Side-chain edits at a nanobody interface with a COQ10 START domain protein

A leucine on a target helix lay at the centre of the binding site, surrounded by side chains from each of the starting nanobody's complementarity-determining regions (CDRs). The target was a coenzyme Q-binding protein COQ10 START domain-containing protein from unclassified Gammaproteobacteria.

Target sequence: MYALVNNIEAYPDFLSWCKTAQVTNKSETHLQATIAVEVGKIKQSFSTGNTMRPGRSINMQLVEGPFRFLSGCWRFEPQANQSCQIRLVIEFEFKNKLLKLALSHTFNHIMESMVDAFTRRAVEIYGKR

Starting nanobody (VHH) sequence: QVQLQESGGGLVQAGGSLRLSCAASGSDSSILASGWYRQAPGKQREFVAISNSEISKYAGSVKGRFTISRDNAKNTVYLQMNSLEPEDTAVYYCNVFIASDDYWGQGTQVTVSA

This is the structural model for those sequences.
């Protein structure tokens, strides 16, 4: 699961809301990601600086986007049978009231669906998990 | 480049009505959300109304008297202002979200005389 979630450049292949995903300055413990979201008429781009503990966690902090702040943390807990349980905690606030009205429905849906989306993708690639 | 043209302001007596318009040009995209704010002399800019395709919200001081609407065919946002009071005197600003960003008008003066 960690490798799947950290392979950000593959996001457009299976996330319907993700138009493009680019990674720069990548190391084992740090990267910067830029995500372009396209859902209906909504077109938004944002960037995060990610700090990773390989196999254990990915922390995301806002670099640029329609947010006053955004932070998130993926955690990966190995299970028996070689499966992995994943957990996402994410917190954000939009820059102003109009952006919140325009974007909240789309971004809340994206965030609420993230764990399920990656779980389904893992079944596609690795089989039953 | 998106440009906003506000119109419909002016002088009106208390109890009267005005309709403000805010027309967007320079984009092929529809307005997805819109709002109106106002600023009286010596005061901070305050929220008046905000709307998307599903909901509209109003400041308590204007609820029941003001109605926000839009015409996406014309890319224009409206504020219908009824039962105007001298306390409604302010510069009114439209704020619209188009494509990937929000934009502000330059403001239009509304003056309500007793």
């Amino acid at each position: 699961m960690y490798a799947l979630v950290n392979n950000i450049e593959a996001y457009p292949d299976f996330l319907s809301w993700c138009k493009t995903a680019q990674v720069t300055n990548k190391s084992e413990t740090h990267l910067q990601a830029t995500i372009a979201v396209e859902v209906g008429k909504i077109k938004q781009s944002f960037s995060t600086g990610n700090t990773m503990r390989p196999g254990r966690s990915i922390n995301m902090q806002l670099v640029e986007g329609p947010f006053r702040f955004l932070s998130g943390c993926w955690r990966f807990e190995p299970q028996a049978n070689q499966s992995c349980q994943i957990r996402l905690v994410i917190e954000f606030e939009f820059k102003n009231k109009l952006l919140k009205l325009a974007l909240s429905h789309t971004f809340n849906h994206i965030m609420e669906s993230m764990v399920d989306a990656f779980t389904r993708r893992a079944v596609e690639i690795y089989g039953k998990r | 480049q998106v440009q906003l043209q506000e119109s419909g302001g002016g002088l009106v007596q208390a109890g009267g009505s005005l309709r403000l318009s805010c027309a967007a040009s320079g984009s092929d995209s529809s307005i997805l959300a819109s709002g109106w704010y106002r600023q009286a002399p010596g005061k901070q800019r305050e929220f008046v109304a905000i709307s998307n395709s599903e909901i509209s919200k109003y400041a308590g001081s204007v609820k029941g008297r003001f109605t926000i609407s839009r015409d996406n065919a014309k890319n224009t946002v409206y504020l219908q202002m009824n039962s105007l009071e001298p306390e409604d005197t302010a510069v009114y600003y439209c704020n619209v979200f188009i494509a990937s960003d929000d934009y502000w008008g330059q403001g239009t003066q509304v003056t309500v005389s007793a």

Numbering is sequential along each chain and follows no antibody scheme. The central leucine, target Leu98, formed a hydrophobic patch with Leu99, Leu101, Ala102 and Leu103, while a more polar stretch of strand and loop ran from target Glu38 to Gln44. All structures were computed, and each outcome reflects how a structure predictor rated the interface rather than any measurement. A script made each variant by editing the best nanobody so far, called the parent.

1. The first variant combined L32F in CDR1 with D101G in CDR3. Binder Leu32 had rested against target Lys41, while binder Asp101 only grazed target Gln44. The variant ranked worse, and the starting design remained the parent. No reliable pose emerged, so the contacts could not distinguish a poorly fitting ring from a loop loosened by glycine.

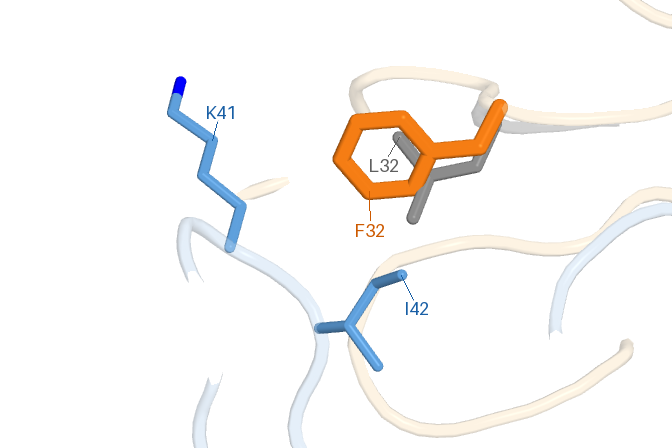
L32F beside target Lys41 and Ile42, with the old side chain gray, the new one orange and target residues blue. Here and below, any dashes link polar atoms that lie close in one sampled model; the text follows the consensus of the predictions, so the two can differ.

2. A33L, S51M and D101V changed a residue in each CDR. Binder Ala33 had sat against target Leu98 and Ala102, whereas binder Ser51 and Asp101 brushed target Leu101 and Gln44, respectively. Predicted binding was far weaker, and the edits were dropped. The complex could not be modelled with confidence. Leucine may have been too large for the alanine's place against the helix, although that edit was not tested alone.

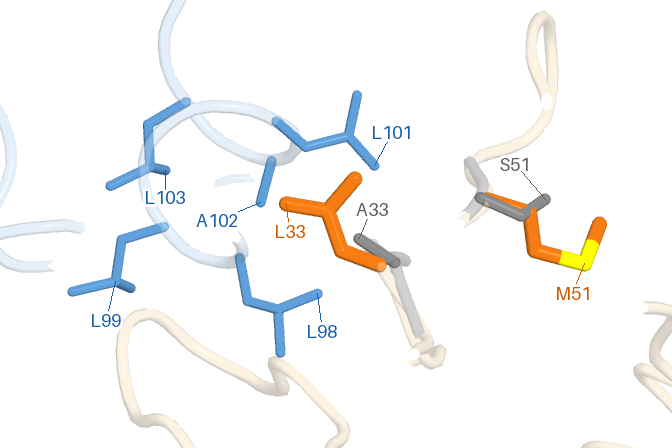
A33L and S51M overlaid on the parent's pose, with target Leu98, Leu101 and Ala102.

3. D28T in CDR1 accompanied F97Y and D102E in CDR3. Binder Asp28 had no stable contact, binder Phe97 lay on target Leu98, Leu99, Ala102 and Leu103, and binder Asp102 hydrogen-bonded to target Asn96. The combination was predicted to improve binding and became the parent. Tyr97 kept the hydrophobic contacts and added a hydrogen bond to target Gln44, Glu102 kept the bond to target Asn96, and Thr28 stayed off the interface. Binder Ser100 exchanged its backbone bond to target Gln44 for a bond to the backbone of target Lys43. The tyrosine hydroxyl plausibly contributed by linking the ring to the site's polar part.

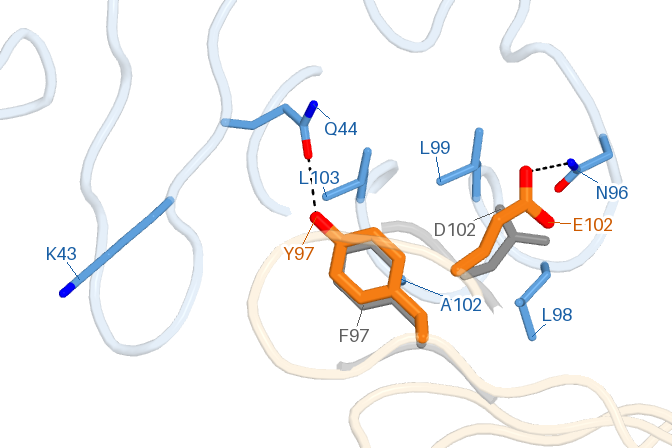
F97Y and D102E with target Gln44, Asn96, Leu98 and Leu99.

4. S29F in CDR1 and A99R in CDR3 enlarged two binder residues that had made no consistent target contact. This variant ranked better, and both edits were carried forward. Arg99 formed a salt bridge with target Glu38, hydrogen-bonded to the backbone of target Gly40 and Lys41, and lay along target Lys41 and Lys43, pairing its main chain with the latter's. Binder Ser100 regained its backbone bond to target Gln44, while Phe29 only skimmed target Lys41. Arginine, with its long reach and charged, hydrogen-donating tip, seemed the likelier contributor.

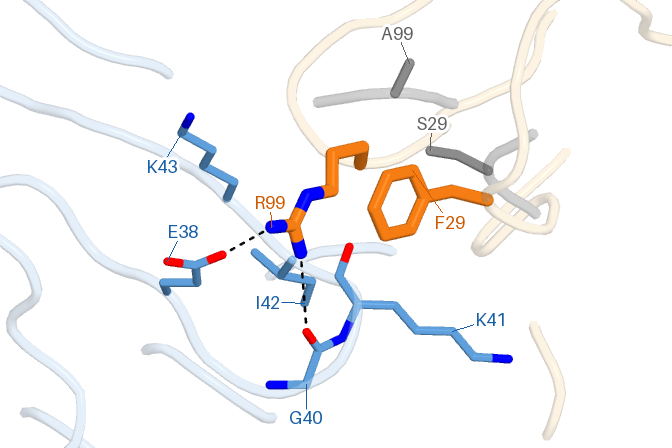
A99R and S29F with target Glu38, Gly40, Lys41 and Lys43.

5. A33M was paired with S51I. Binder Ala33 had nestled among target Leu98, Leu101 and Ala102, and binder Ser51 just reached target Leu101. The pair was predicted to be very harmful and was discarded. No dependable pose was found. As in variant 2, crowding at position 33 was a reasonable explanation, but both variants also altered position 51.

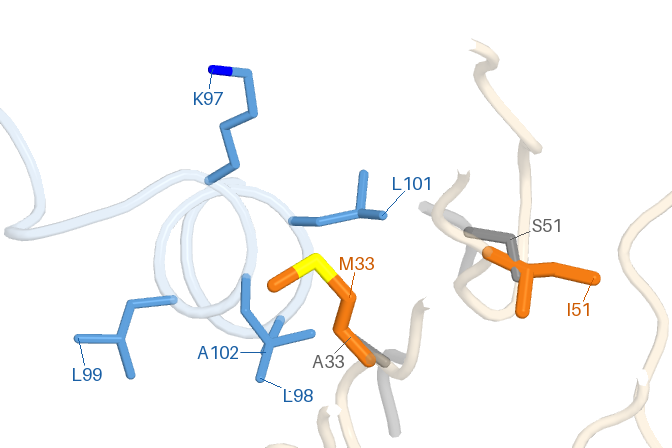
A33M and S51I overlaid on the parent's pose, with target Lys97, Leu98, Leu101 and Ala102.

6. S30P and S34A both fell in CDR1. Binder Ser30 had hydrogen-bonded to target Lys41, and binder Ser34 lightly touched target Leu98. Predicted binding was stronger, making this variant the new parent. Pro30 replaced the hydrogen bond with packing against target Lys41, and Ala34 remained marginal to the interface. Proline may have stiffened the loop against the lysine's hydrocarbon stem, though a contribution from alanine could not be excluded.

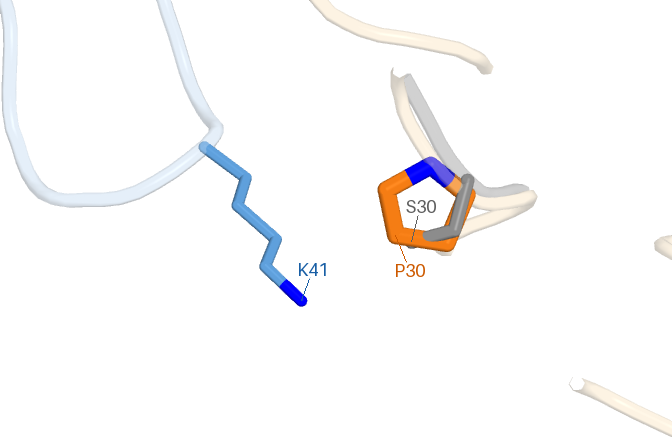
S30P beside target Lys41.

7. L32Q and E102L shifted polarity in opposite directions. Binder Leu32 had leaned on target Lys41 and Ile42, while binder Glu102 bonded to target Asn96 and lay against Leu98 and Leu99 of the helix. The variant ranked far worse and was set aside. Its placement on the target was uncertain. Glutamine probably suited a nonpolar contact less well, and a leucine side chain could not supply the glutamate's hydrogen bond.

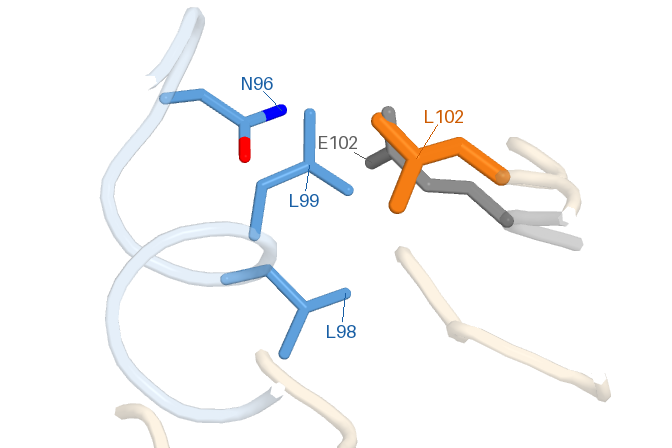
E102L with target Asn96, Leu98 and Leu99.

8. L32S was combined with V96L and Y97P in CDR3. Binder Leu32 had contacted target Lys41 and Ile42, binder Val96 grazed target Leu98, and binder Tyr97 spanned the hydrophobic patch and target Gln44. These edits were predicted to impair binding severely, so the parent was retained. No trustworthy complex resulted. Proline removed both an aromatic ring and a backbone hydrogen donor, a plausible cause that could not be separated from the other edits.

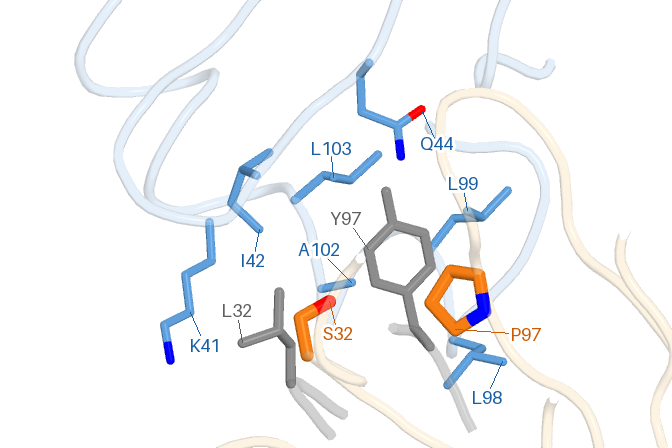
Y97P and L32S with target Lys41, Ile42, Gln44 and Leu98.

9. E54R and I55V in CDR2 came with R99A. Binder Glu54 had no lasting contact, binder Ile55 touched target Leu101, and binder Arg99 engaged target Glu38 and Gly40 through Lys43. Predicted binding was much weaker, and none of the edits was kept. Ala99 scarcely reached the target, and neither Arg54 nor Val55 held a contact. Binder Ser100 now rested on target Lys43 without bonding to its backbone, and binder Glu102 lost target Leu98. Removal of the arginine network probably mattered most, although shortening Ile55 may have added to the loss.

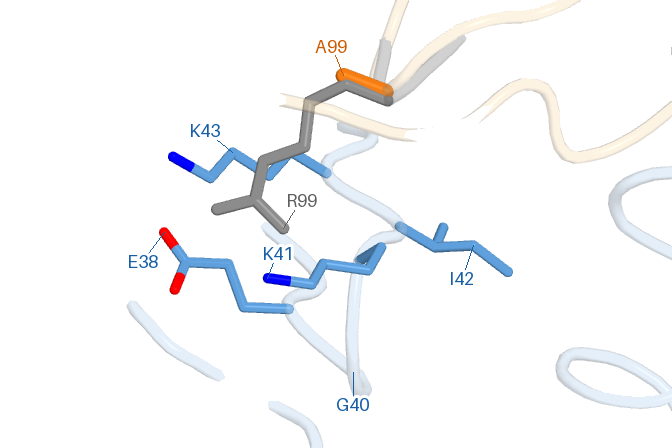
R99A with target Glu38 and Gly40 through Lys43.

10. I50Y and R99W introduced aromatic rings into CDR2 and CDR3. Binder Ile50 had lain against target Lys97, Leu98 and Leu101, and binder Arg99 held target Glu38 and the nearby loop. Ranking far worse, the variant left the parent in place. Its pose was unresolved. Tryptophan could not reproduce the salt bridge, and tyrosine may have crowded the helix.

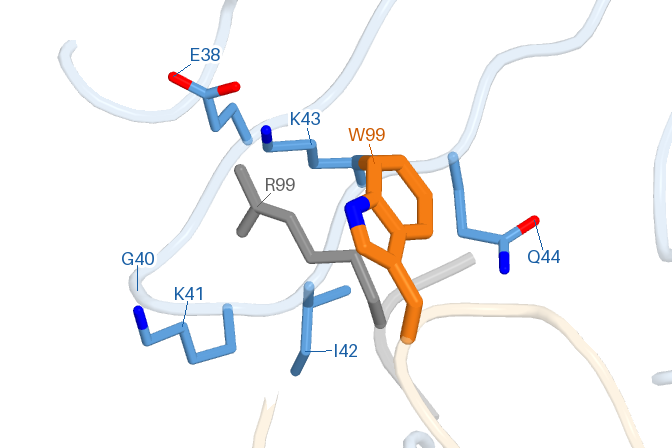
R99W with target Glu38, Lys41, Lys43 and Gln44.

11. A34L and R99I placed branched hydrophobic residues where binder Ala34 had brushed target Leu98 and binder Arg99 had bonded to target Glu38, Gly40 and Lys41. The combination was predicted to be strongly harmful and was not retained. Leu34 gained no closer contact. Ile99 preserved packing and main-chain pairing with target Lys43 but lost the arginine's other interactions. Binder Leu32 also lost target Ile42, and binder Ser100 traded its bond to target Lys43 for packing. This suggested that main-chain pairing could not compensate for the missing charged tip.

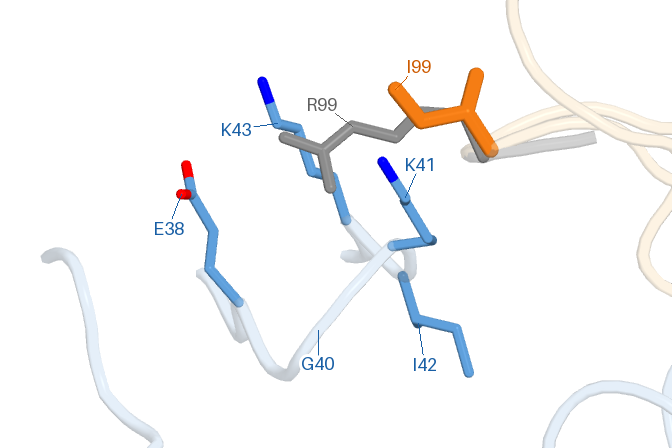
R99I with target Glu38, Lys41, Ile42 and Lys43.

12. N52Y in CDR2 was tried with R99D. Binder Asn52 had rested on target Leu101 and bonded to its backbone, while binder Arg99 paired with target Glu38. Predicted binding was far weaker, and the parent stood. No pose was reliable enough to interpret. Aspartate would be expected to repel target Glu38, and tyrosine may have disrupted the bond to the helix.

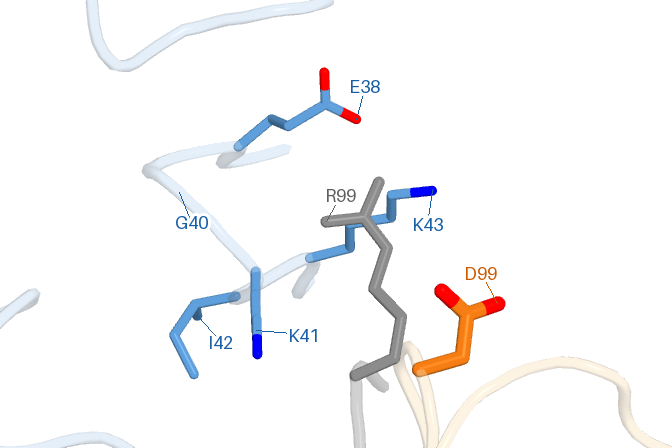
R99D with target Glu38, Gly40 and Lys41.

13. P30Y and Y97N added an aromatic ring to CDR1 and removed one from CDR3. Binder Pro30 had sat on target Lys41, and binder Tyr97 covered the hydrophobic patch while bonding to target Gln44. The variant ranked much worse and was dropped. It could not be placed confidently. Asparagine was probably too short and polar to cover the leucines, and losing proline may have loosened CDR1.

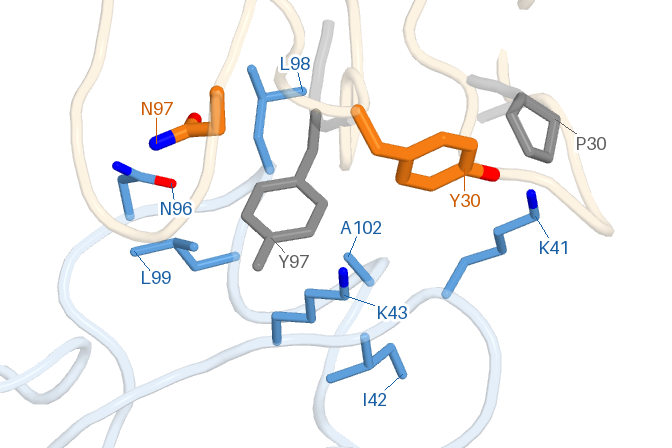
Y97N and P30Y with target Lys41, Leu98, Leu99 and Ala102.

14. S51W and S100Q enlarged two serines. Binder Ser51 had skimmed target Leu101, while binder Ser100 bonded to the backbone of target Lys43 and, through its own backbone, to target Gln44. The edits were predicted to impair binding and were not adopted. Trp51 remained peripheral. Gln100 kept the bond to target Gln44 but merely lay against target Lys43, suggesting that serine's short hydroxyl was better placed to meet that backbone. The survival of a pose with Trp51 also pointed towards position 33 as the larger problem in variants 2 and 5.

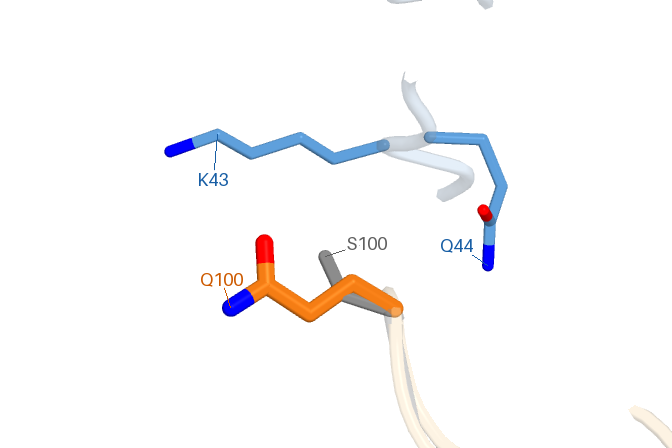
S100Q beside target Lys43 and Gln44.

15. L32F was combined with Y97A. Binder Leu32 had touched target Lys41 and Ile42, and binder Tyr97 contacted target Gln44, Leu98, Leu99, Ala102 and Leu103. Predicted binding was much weaker, leaving the parent unchanged. No convincing pose emerged. Alanine presumably left the patch uncovered, although L32F, also present in variant 1, may have shared responsibility.

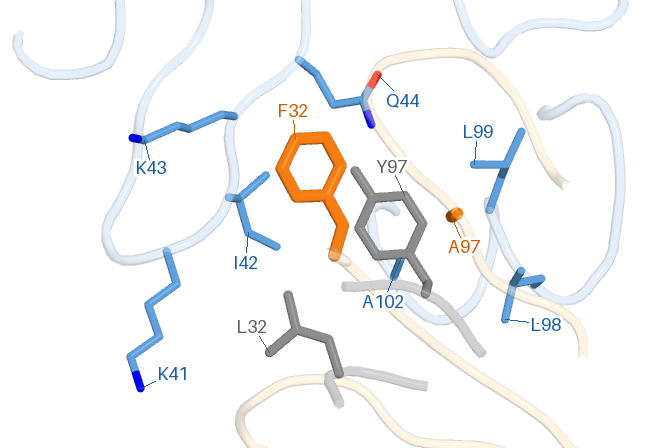
Y97A and L32F with target Lys41, Ile42, Gln44 and Leu98.

The best design was variant 6, carrying D28T, S29F, S30P, S34A, F97Y, A99R and D102E. It ranked far better than the start, and its interface was predicted with moderate confidence.

Final sequence: QVQLQESGGGLVQAGGSLRLSCAASGSTFPILAAGWYRQAPGKQREFVAISNSEISKYAGSVKGRFTISRDNAKNTVYLQMNSLEPEDTAVYYCNVYIRSDEYWGQGTQVTVSA

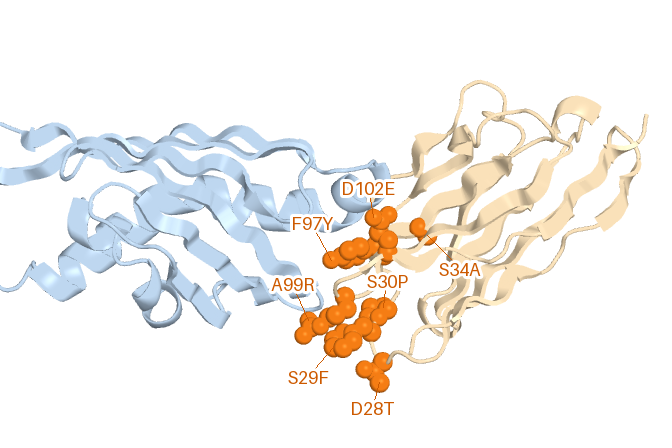
The whole final complex, with the target pale blue, the binder pale orange and side chains that differ from the start as orange spheres.

Because edits always came in groups, preferences at single positions remain inferences. Against the target helix, the predictions favored an aromatic residue at binder position 97, with tyrosine also reaching target Gln44, and a small alanine at 33. Binder Phe47, Ile50, Asn52, Ile55 and Asn95 completed this face, and a carboxylate at binder position 102 bonded to target Asn96.

Along the polar stretch, the predictions favored binder Arg99 to meet target Glu38 and the loop backbone, and the short binder Ser100 to bond with the strand. Nonpolar binder Phe29, Pro30 and Leu32 gathered around target Lys41. The predictions argued against adding bulk at binder position 33 or 100, removing the ring at 97, and replacing Leu32 or Arg99.